Improving a minibinder against a HIT family hydrolase

The target is a diadenosine tetraphosphate (Ap4A) hydrolase, or another HIT family hydrolase, from Marinomonas fungiae.

Target sequence: MFELDAVLERDSVWVGDFPLCQLRLINNRKAPWFILVPKCEEVEEIHHLDQEERVQLMAESCLVAETMQDIFSPDKLNVAAIGNKVRQLHLHHVARFESDECWPEPVWGKMTQEVYSEEELASILQKVTGLLADDLVTAYK

Starting binder sequence: MPELYLNRLHGGQSLVIVGDRPFVILPDGRAVPVEDLAAAGVPPEETRILEKLAELLSAEDLPVQDDEPYVRLAERLAR

This is the structural model for those sequences.
Amino acid sequence: MFELDAVLERDSVWVGDFPLCQLRLINNRKAPWFILVPKCEEVEEIHHLDQEERVQLMAESCLVAETMQDIFSPDKLNVAAIGNKVRQLHLHHVARFESDECWPEPVWGKMTQEVYSEEELASILQKVTGLLADDLVTAYK
Amino acid sequence: MPELYLNRLHGGQSLVIVGDRPFVILPDGRAVPVEDLAAAGVPPEETRILEKLAELLSAEDLPVQDDEPYVRLAERLAR
């Protein structure tokens, strides 16, 4: 049975489910930051997925990236699997701006957390799920 | 002087808001009101996505553009 890691659950907000992954928003208002978590047992690395799952992961990742480009118009997207603290596979997508706190450095291990207000969360979730309405199987309200 | 708010989109277009009216700058450079995208030859699926985006975003969601070409564009679109 798939179970989301407790740290990922604590530090992020559910956005919706794609066919393969949960889409979640990392609760840090300093940068729009989403993760895809494949709903697969005991998967820690991309190569643990089978070929069809890897293709599906990439398709879902590109939908997230396109949505983030349209909503946030970032200077760059950073896409990565790190996993040194939380071993469950989660693919990060971070909107980066030349004005952000860490530019040009990666955010991992460097960007400090500032949580969203309820109003900020509702707004960002509505925009993301609105654009992904035809792609998410289930979604935040 | 009217302000112009602009997002660059993944498909090479830009969503533009001037005076609370949404426009799309097409890859060929034309600035088209969102309600006229179909008449401008934008395919139906792309039109639907751009209309949805224009509904979801407002001026507060987009950065202001004040470089010279955008100032001239804002003045033209505000007429």
């Amino acid at each position: 049975m798939f179970e989301l890691d407790a740290v990922l659950e604590r530090d992020s907000v559910w956005v919706g489910d794609f066919p393969l992954c949960q889409l979640r928003l990392i609760n840090n208002r300093k940068a729009p930051w989403f993760i895809l978590v494949p709903k697969c047992e005991e998967v820690e690395e991309i190569h643990h997925l089978d070929q069809e799952e890897r293709v599906q992961l990439m398709a879902e990742s590109c939908l997230v990236a396109e949505t983030m480009q349209d909503i946030f118009s970032p200077d760059k997207l950073n896409v990565a699997a790190i996993g040194n603290k939380v071993r469950q596979l989660h693919l990060h997508h971070v909107a980066r701006f030349e004005s952000d706190e860490c530019w040009p450095e990666p955010v991992w291990g460097k960007m400090t957390q500032e949580v969203y207000s309820e109003e900020e969360l509702a707004s960002i979730l509505q925009k993301v799920t609105g654009l992904l309405a035809d792609d998410l199987v289930t979604a935040y309200k | 002087m009217p302000e112009l708010y602009l997002n660059r989109l993944h498909g090479g277009q830009s969503l533009v808001i001037v005076g609370d009216r949404p426009f799309v700058i097409l890859p060929d450079g034309r600035a088209v009101p969102v309600e006229d995208l179909a008449a401008a030859g934008v395919p139906p699926e792309e039109t639907r996505i751009l209309e949805k985006l224009a509904e979801l975003l407002s001026a507060e969601d987009l950065p202001v553009q004040d470089d010279e070409p955008y100032v001239r564009l804002a003045e033209r679109l505000a007429r």

Every structure and outcome here is computed by a prediction model, and none is measured in an assay.

The first round makes the changes N7H+L9N+L57R, and the variant is predicted to bind the target far worse. In the parent sequence, Asn7 on the binder's first strand hydrogen bonds to the backbone of target Asp70 and Ile71 and rests against Ser73. Binder Leu9 lies against target Asp70, and Leu57, in a loop, against Lys127. The variant has no reliable pose, so blame cannot be assigned, although an arginine beside Lys127 could bring repulsion.

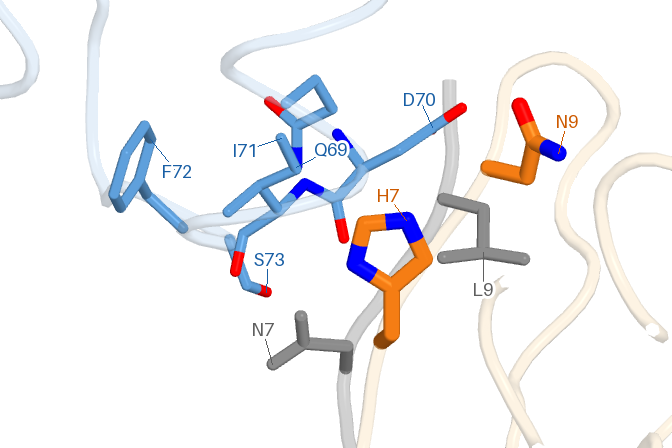
N7H+L9N laid onto the parent's pose near target Asp70, Ile71 and Ser73, with old side chains gray, new ones orange and target residues blue. In every panel, a dashed line is a polar contact in that particular model; some don't hold up in repeat predictions, and the text doesn't count them.

With R8D+K52Y+D61T, the predicted grip on the target is far looser than before. Binder Arg8 normally makes backbone hydrogen bonds with target Gln69 and Ser73, Lys52 in the first helix leans on Gly130, and Asp61 in a loop forms a salt bridge with Lys127. Threonine lacks the charge for that bridge, one possible reason the variant finds no settled position.

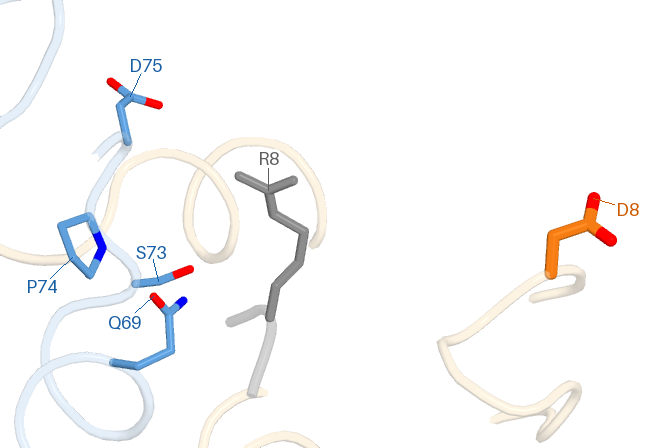
R8D laid onto the parent's pose near target Gln69, Ser73 and Asp75.

Under L9V+R48L+D61Y, the interface is expected to become much weaker. Valine shortens the binder side chain that meets target Asp70. The other changes remove the charges that pair binder Arg48, in the first helix, with target Asp134 and binder Asp61 with target Lys127. No trustworthy complex emerges, perhaps because these salt bridges go together.

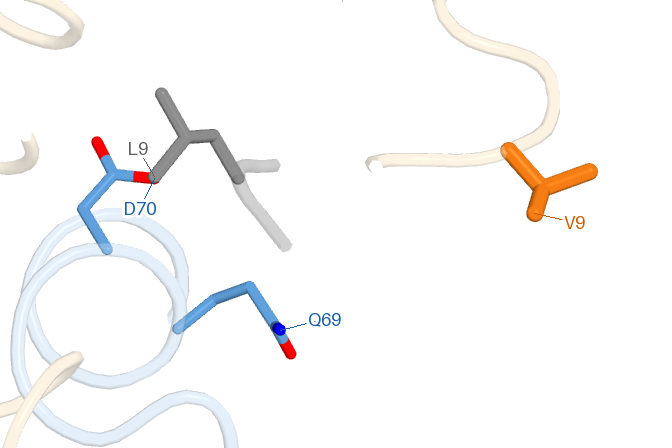
L9V laid onto the parent's pose near target Gln69 and Asp70.

For N7Q+H10R+D61W, the computed affinity is far lower than that of the parent sequence. Binder His10, on the first strand, nestles against target Glu66, Gln69 and Asp70, hydrogen bonding to Asp70 through both backbone and side chain. Arginine might seem to suit these acidic neighbors, but it replaces a compact ring with a long chain. Asn7 and Asp61 are also gone, and the uncertain pose leaves the cause open.

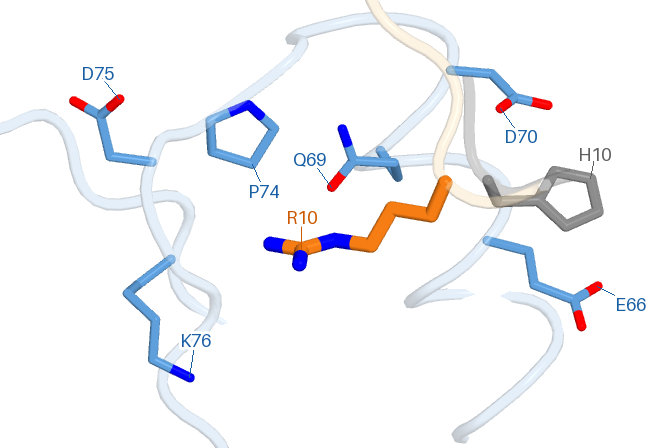
H10R laid onto the parent's pose near target Glu66, Gln69 and Asp70.

The K52R variant is predicted to bind about as well as the parent sequence. Where the binder's lysine rests on target Gly130, arginine hydrogen bonds to that residue's backbone. The charge is preserved, and one modest contact appears to substitute for another. The change is not carried forward.

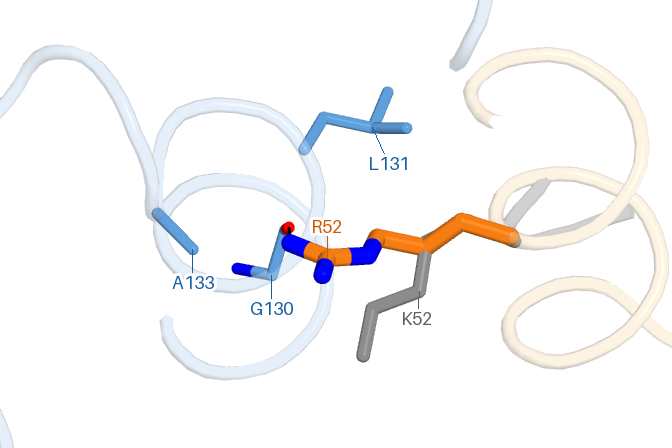
K52R beside target Gly130, Leu131 and Ala133.

The R8Q+L53Q+D61K variant's modelled grip is much looser. Binder Leu53, in the first helix, sits against target Asp70 and Leu131, where polar glutamine is probably a poorer partner for the leucine. Lysine at binder position 61 would face target Lys127 with a like charge. Either could contribute, as could losing Arg8, and no dependable pose remains to tell them apart.

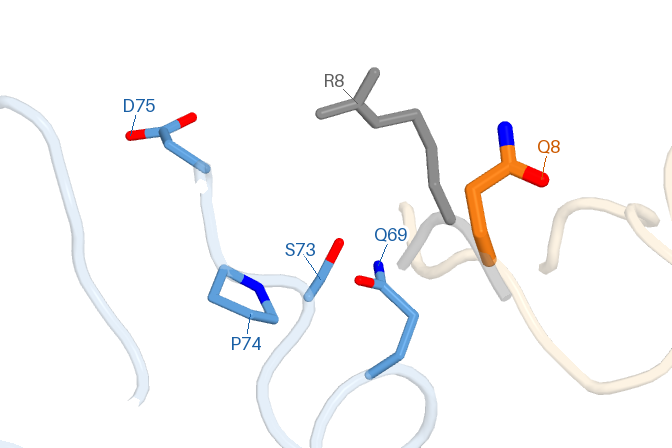
R8Q laid onto the parent's pose near target Gln69, Ser73 and Asp75.

Under N7D alone, the interface is predicted to become far weaker, and the binder's placement turns uncertain. Aspartate has nearly the shape of asparagine, but it cannot donate the hydrogen bonds that the backbone carbonyls of target Asp70 and Ile71 would accept. It also brings negative charge close to Asp70. The likely lesson is that this position needs a donor.

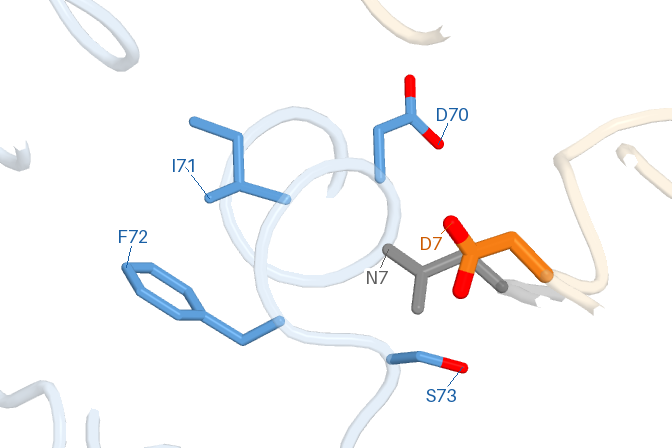
N7D laid onto the parent's pose near target Asp70, Ile71 and Ser73.

The H10D+L53I+L56F variant's affinity, as computed, is far below that of the parent sequence. It puts an acid at binder position 10, next to target Glu66 and Asp70. It also reshapes the helical leucines that cover target Leu131, of which Leu56 also meets Gly130. Repulsion and crowding are both plausible, but the model cannot place the variant with any certainty.

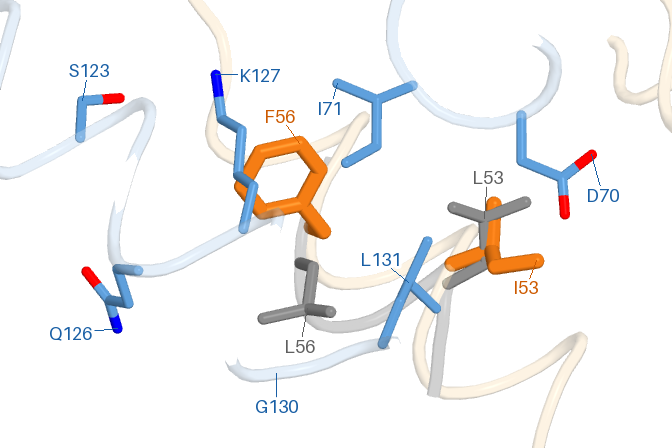
L53I+L56F laid onto the parent's pose near target Asp70, Lys127, Gly130 and Leu131.

The R48E variant is expected to bind far worse. Reversing this binder charge sets a glutamate where arginine paired with target Asp134, presumably turning attraction into repulsion. This change is enough by itself to leave the complex without a credible pose.

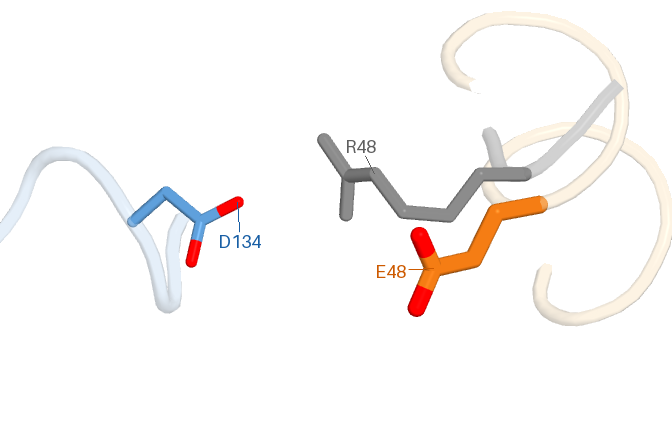
R48E laid onto the parent's pose near target Asp134.

With E45K+I49W+K52R, the predicted grip is far tighter than before. All these changes lie in the binder's first helix. Ile49 makes no lasting contact, whereas Trp49 reaches target Glu66, Thr67, Leu131 and Leu132 and hydrogen bonds to Asp70. Its broad ring can cover nonpolar surface across two target helices while its NH serves the acid. Binder Arg52 shifts to Leu131 and forms a salt bridge with Asp134, and position 45 stays clear of the target.

There is some cost, as binder Asn7 loses its contacts with target Ile71 and Ser73, and Arg8 its bond to Ser73. Since K52R alone was neutral, the tryptophan is the likeliest source of the gain, though it is never tested separately. This variant becomes the parent sequence.

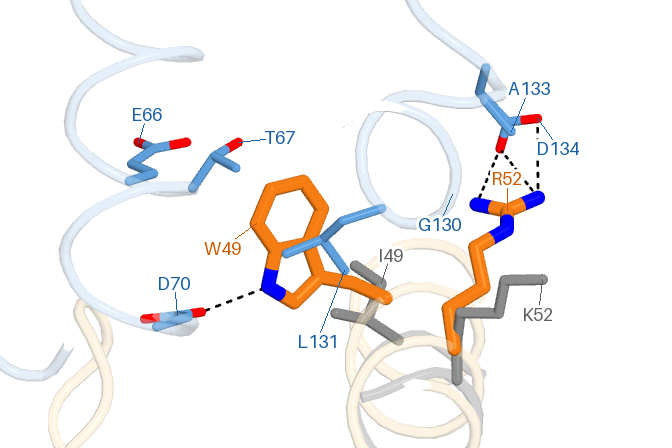
I49W+K52R among target Glu66, Thr67, Asp70, Leu131 and Asp134.

Under P63D, the modelled interface becomes stronger. The proline, on the binder's fifth strand, has no regular contact with the target, and aspartate only brushes Ser73 in a target loop. Binder Asn7 regains its contact with Ser73, and Leu57 now reaches target Ile71. The benefit may therefore come from better seating of nearby residues as much as from the aspartate itself. P63D joins the parent sequence.

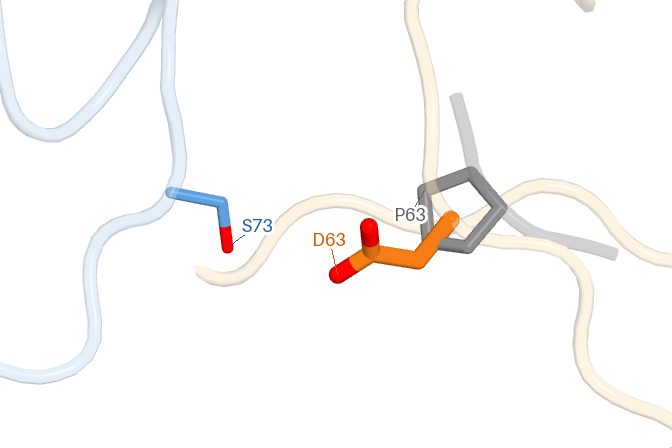
P63D beside target Ser73.

The L57A variant's predicted affinity is much lower than that of the parent sequence. Alanine is too short to reach target Ile71 and Lys127 as leucine does. Binder Leu56 also comes away from Gly130 and Leu131, and Asp61 loses its salt bridge. Binder Lys45 gains a bridge to target Asp135 and Arg52 gains contact with Leu131 and Ala133, but these do not compensate. A sizeable side chain at position 57 seems to hold this whole edge down.

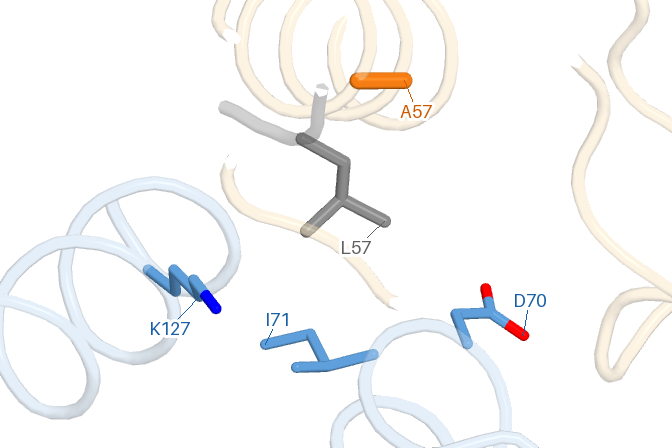
L57A near target Asp70, Ile71 and Lys127.

The H10Y variant is computed to bind far worse, with no convincing pose. Tyrosine keeps an aromatic ring, but it is larger and lacks histidine's ring nitrogens. It probably cannot reproduce the fit against target Glu66 and Gln69 together with the side chain hydrogen bond to Asp70.

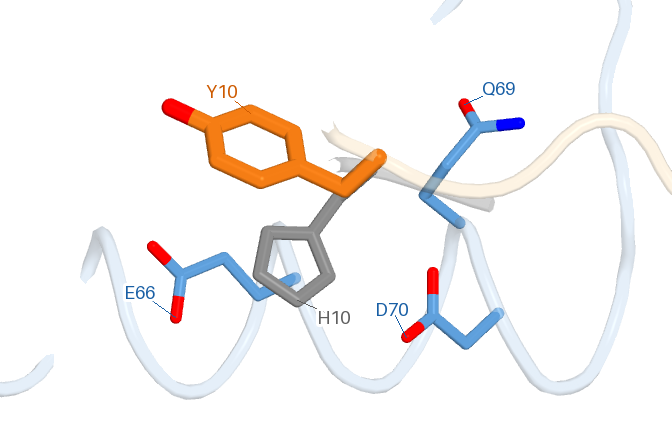
H10Y laid onto the parent's pose near target Glu66, Gln69 and Asp70.

The D61Y variant's expected grip is far looser. The salt bridge to target Lys127 disappears, and tyrosine finds no stable contact in its place. Binder Leu57 also lifts off Ile71 and Lys127, which Glu60 settling against Lys127 does not offset. Together with L57A, this suggests that binder positions 57 and 61 support each other.

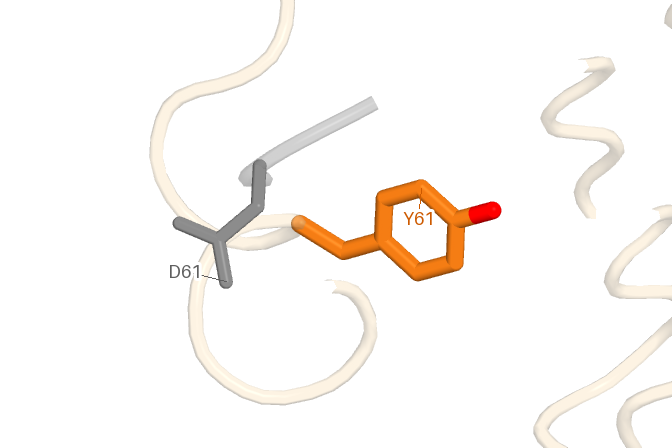
D61Y with the parent binder laid onto the variant's pose, where no target residue is close enough to be drawn.

Under L4V+Q13K+L57M, the interface is predicted to become stronger. Binder positions 4 and 13, on the first and second strands, stay off the target before and after. Met57 keeps leucine's contacts with target Ile71 and Lys127, and binder Arg8 recovers its backbone hydrogen bond with Ser73. Flexible methionine may fit this spot more comfortably, but indirect effects of the other changes cannot be excluded. All three enter the parent sequence.

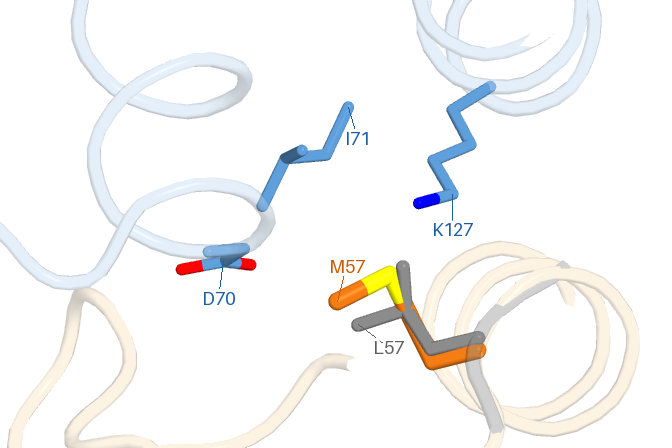
L57M near target Asp70, Ile71 and Lys127.

For N7R+L53I+M57L, the modelled affinity is lower than that of the parent sequence. Binder Arg7, also a donor, keeps the hydrogen bonds to the backbone of target Asp70 and Ile71, and Ile53 still meets Asp70 and Leu131. However, Leu57 only grazes Asp70 and Ile71 and misses Lys127, while binder Arg8 loses its bonds with Gln69 and Ser73. These losses appear to outweigh a new bridge from binder Lys45 to target Asp135, though no single change can be blamed.

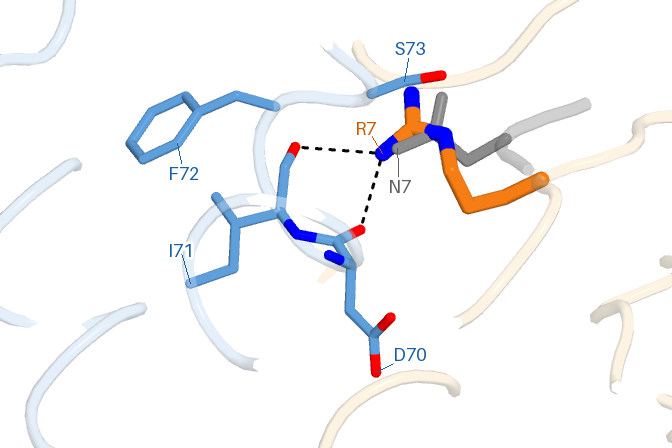
N7R near target Asp70, Ile71 and Ser73.

The A31E variant is predicted to bind worse. Neither alanine nor glutamate at this position on the binder's fourth strand makes steady contact with the target, so the contacts do not explain the result. The change is dropped.

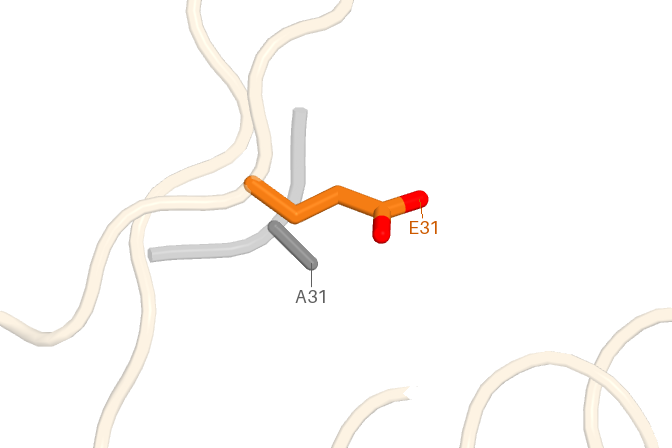
A31E, with no target residue close enough to be drawn.

The best design overall carries L4V+Q13K+E45K+I49W+K52R+L57M+P63D. It is predicted to bind far better than the starting binder, with a confidently modelled interface in which binder Asp63 hydrogen bonds to target Ser73.

Final binder sequence: MPEVYLNRLHGGKSLVIVGDRPFVILPDGRAVPVEDLAAAGVPPKETRWLERLAELMSAEDLDVQDDEPYVRLAERLAR

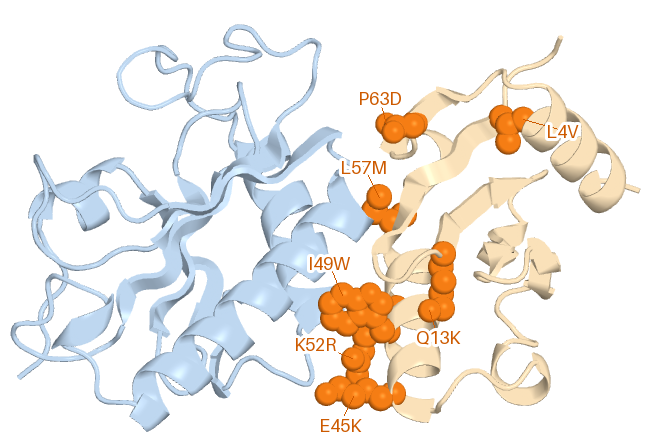
The whole final complex, with the target pale blue, the binder pale orange and the side chains that differ from the start as orange spheres.

Against this target, the predictions favor a binder that surrounds Asp70 and covers the nonpolar surface near Leu131. Binder strand residues 7 to 10 follow the target from Glu66 to Ser73, and do best with a donor such as asparagine at 7 and histidine at 10. Arg8 and Leu9 are retained, though neither is tested alone. In the binder's helix, the favored set is tryptophan at 49, leucines at 53 and 56, and arginines at 48 and 52 facing target Asp134. Binder position 57 wants a sizeable hydrophobic residue, methionine in the best design, against target Ile71 and Lys127, with aspartates at 61 for Lys127 and at 63 for Ser73.

The predictions disfavor acids at binder positions 7 and 48, tyrosine at 10, a short side chain at 57 and loss of the charge at 61. Even a change away from the interface, such as glutamate at 31, can carry a predicted cost.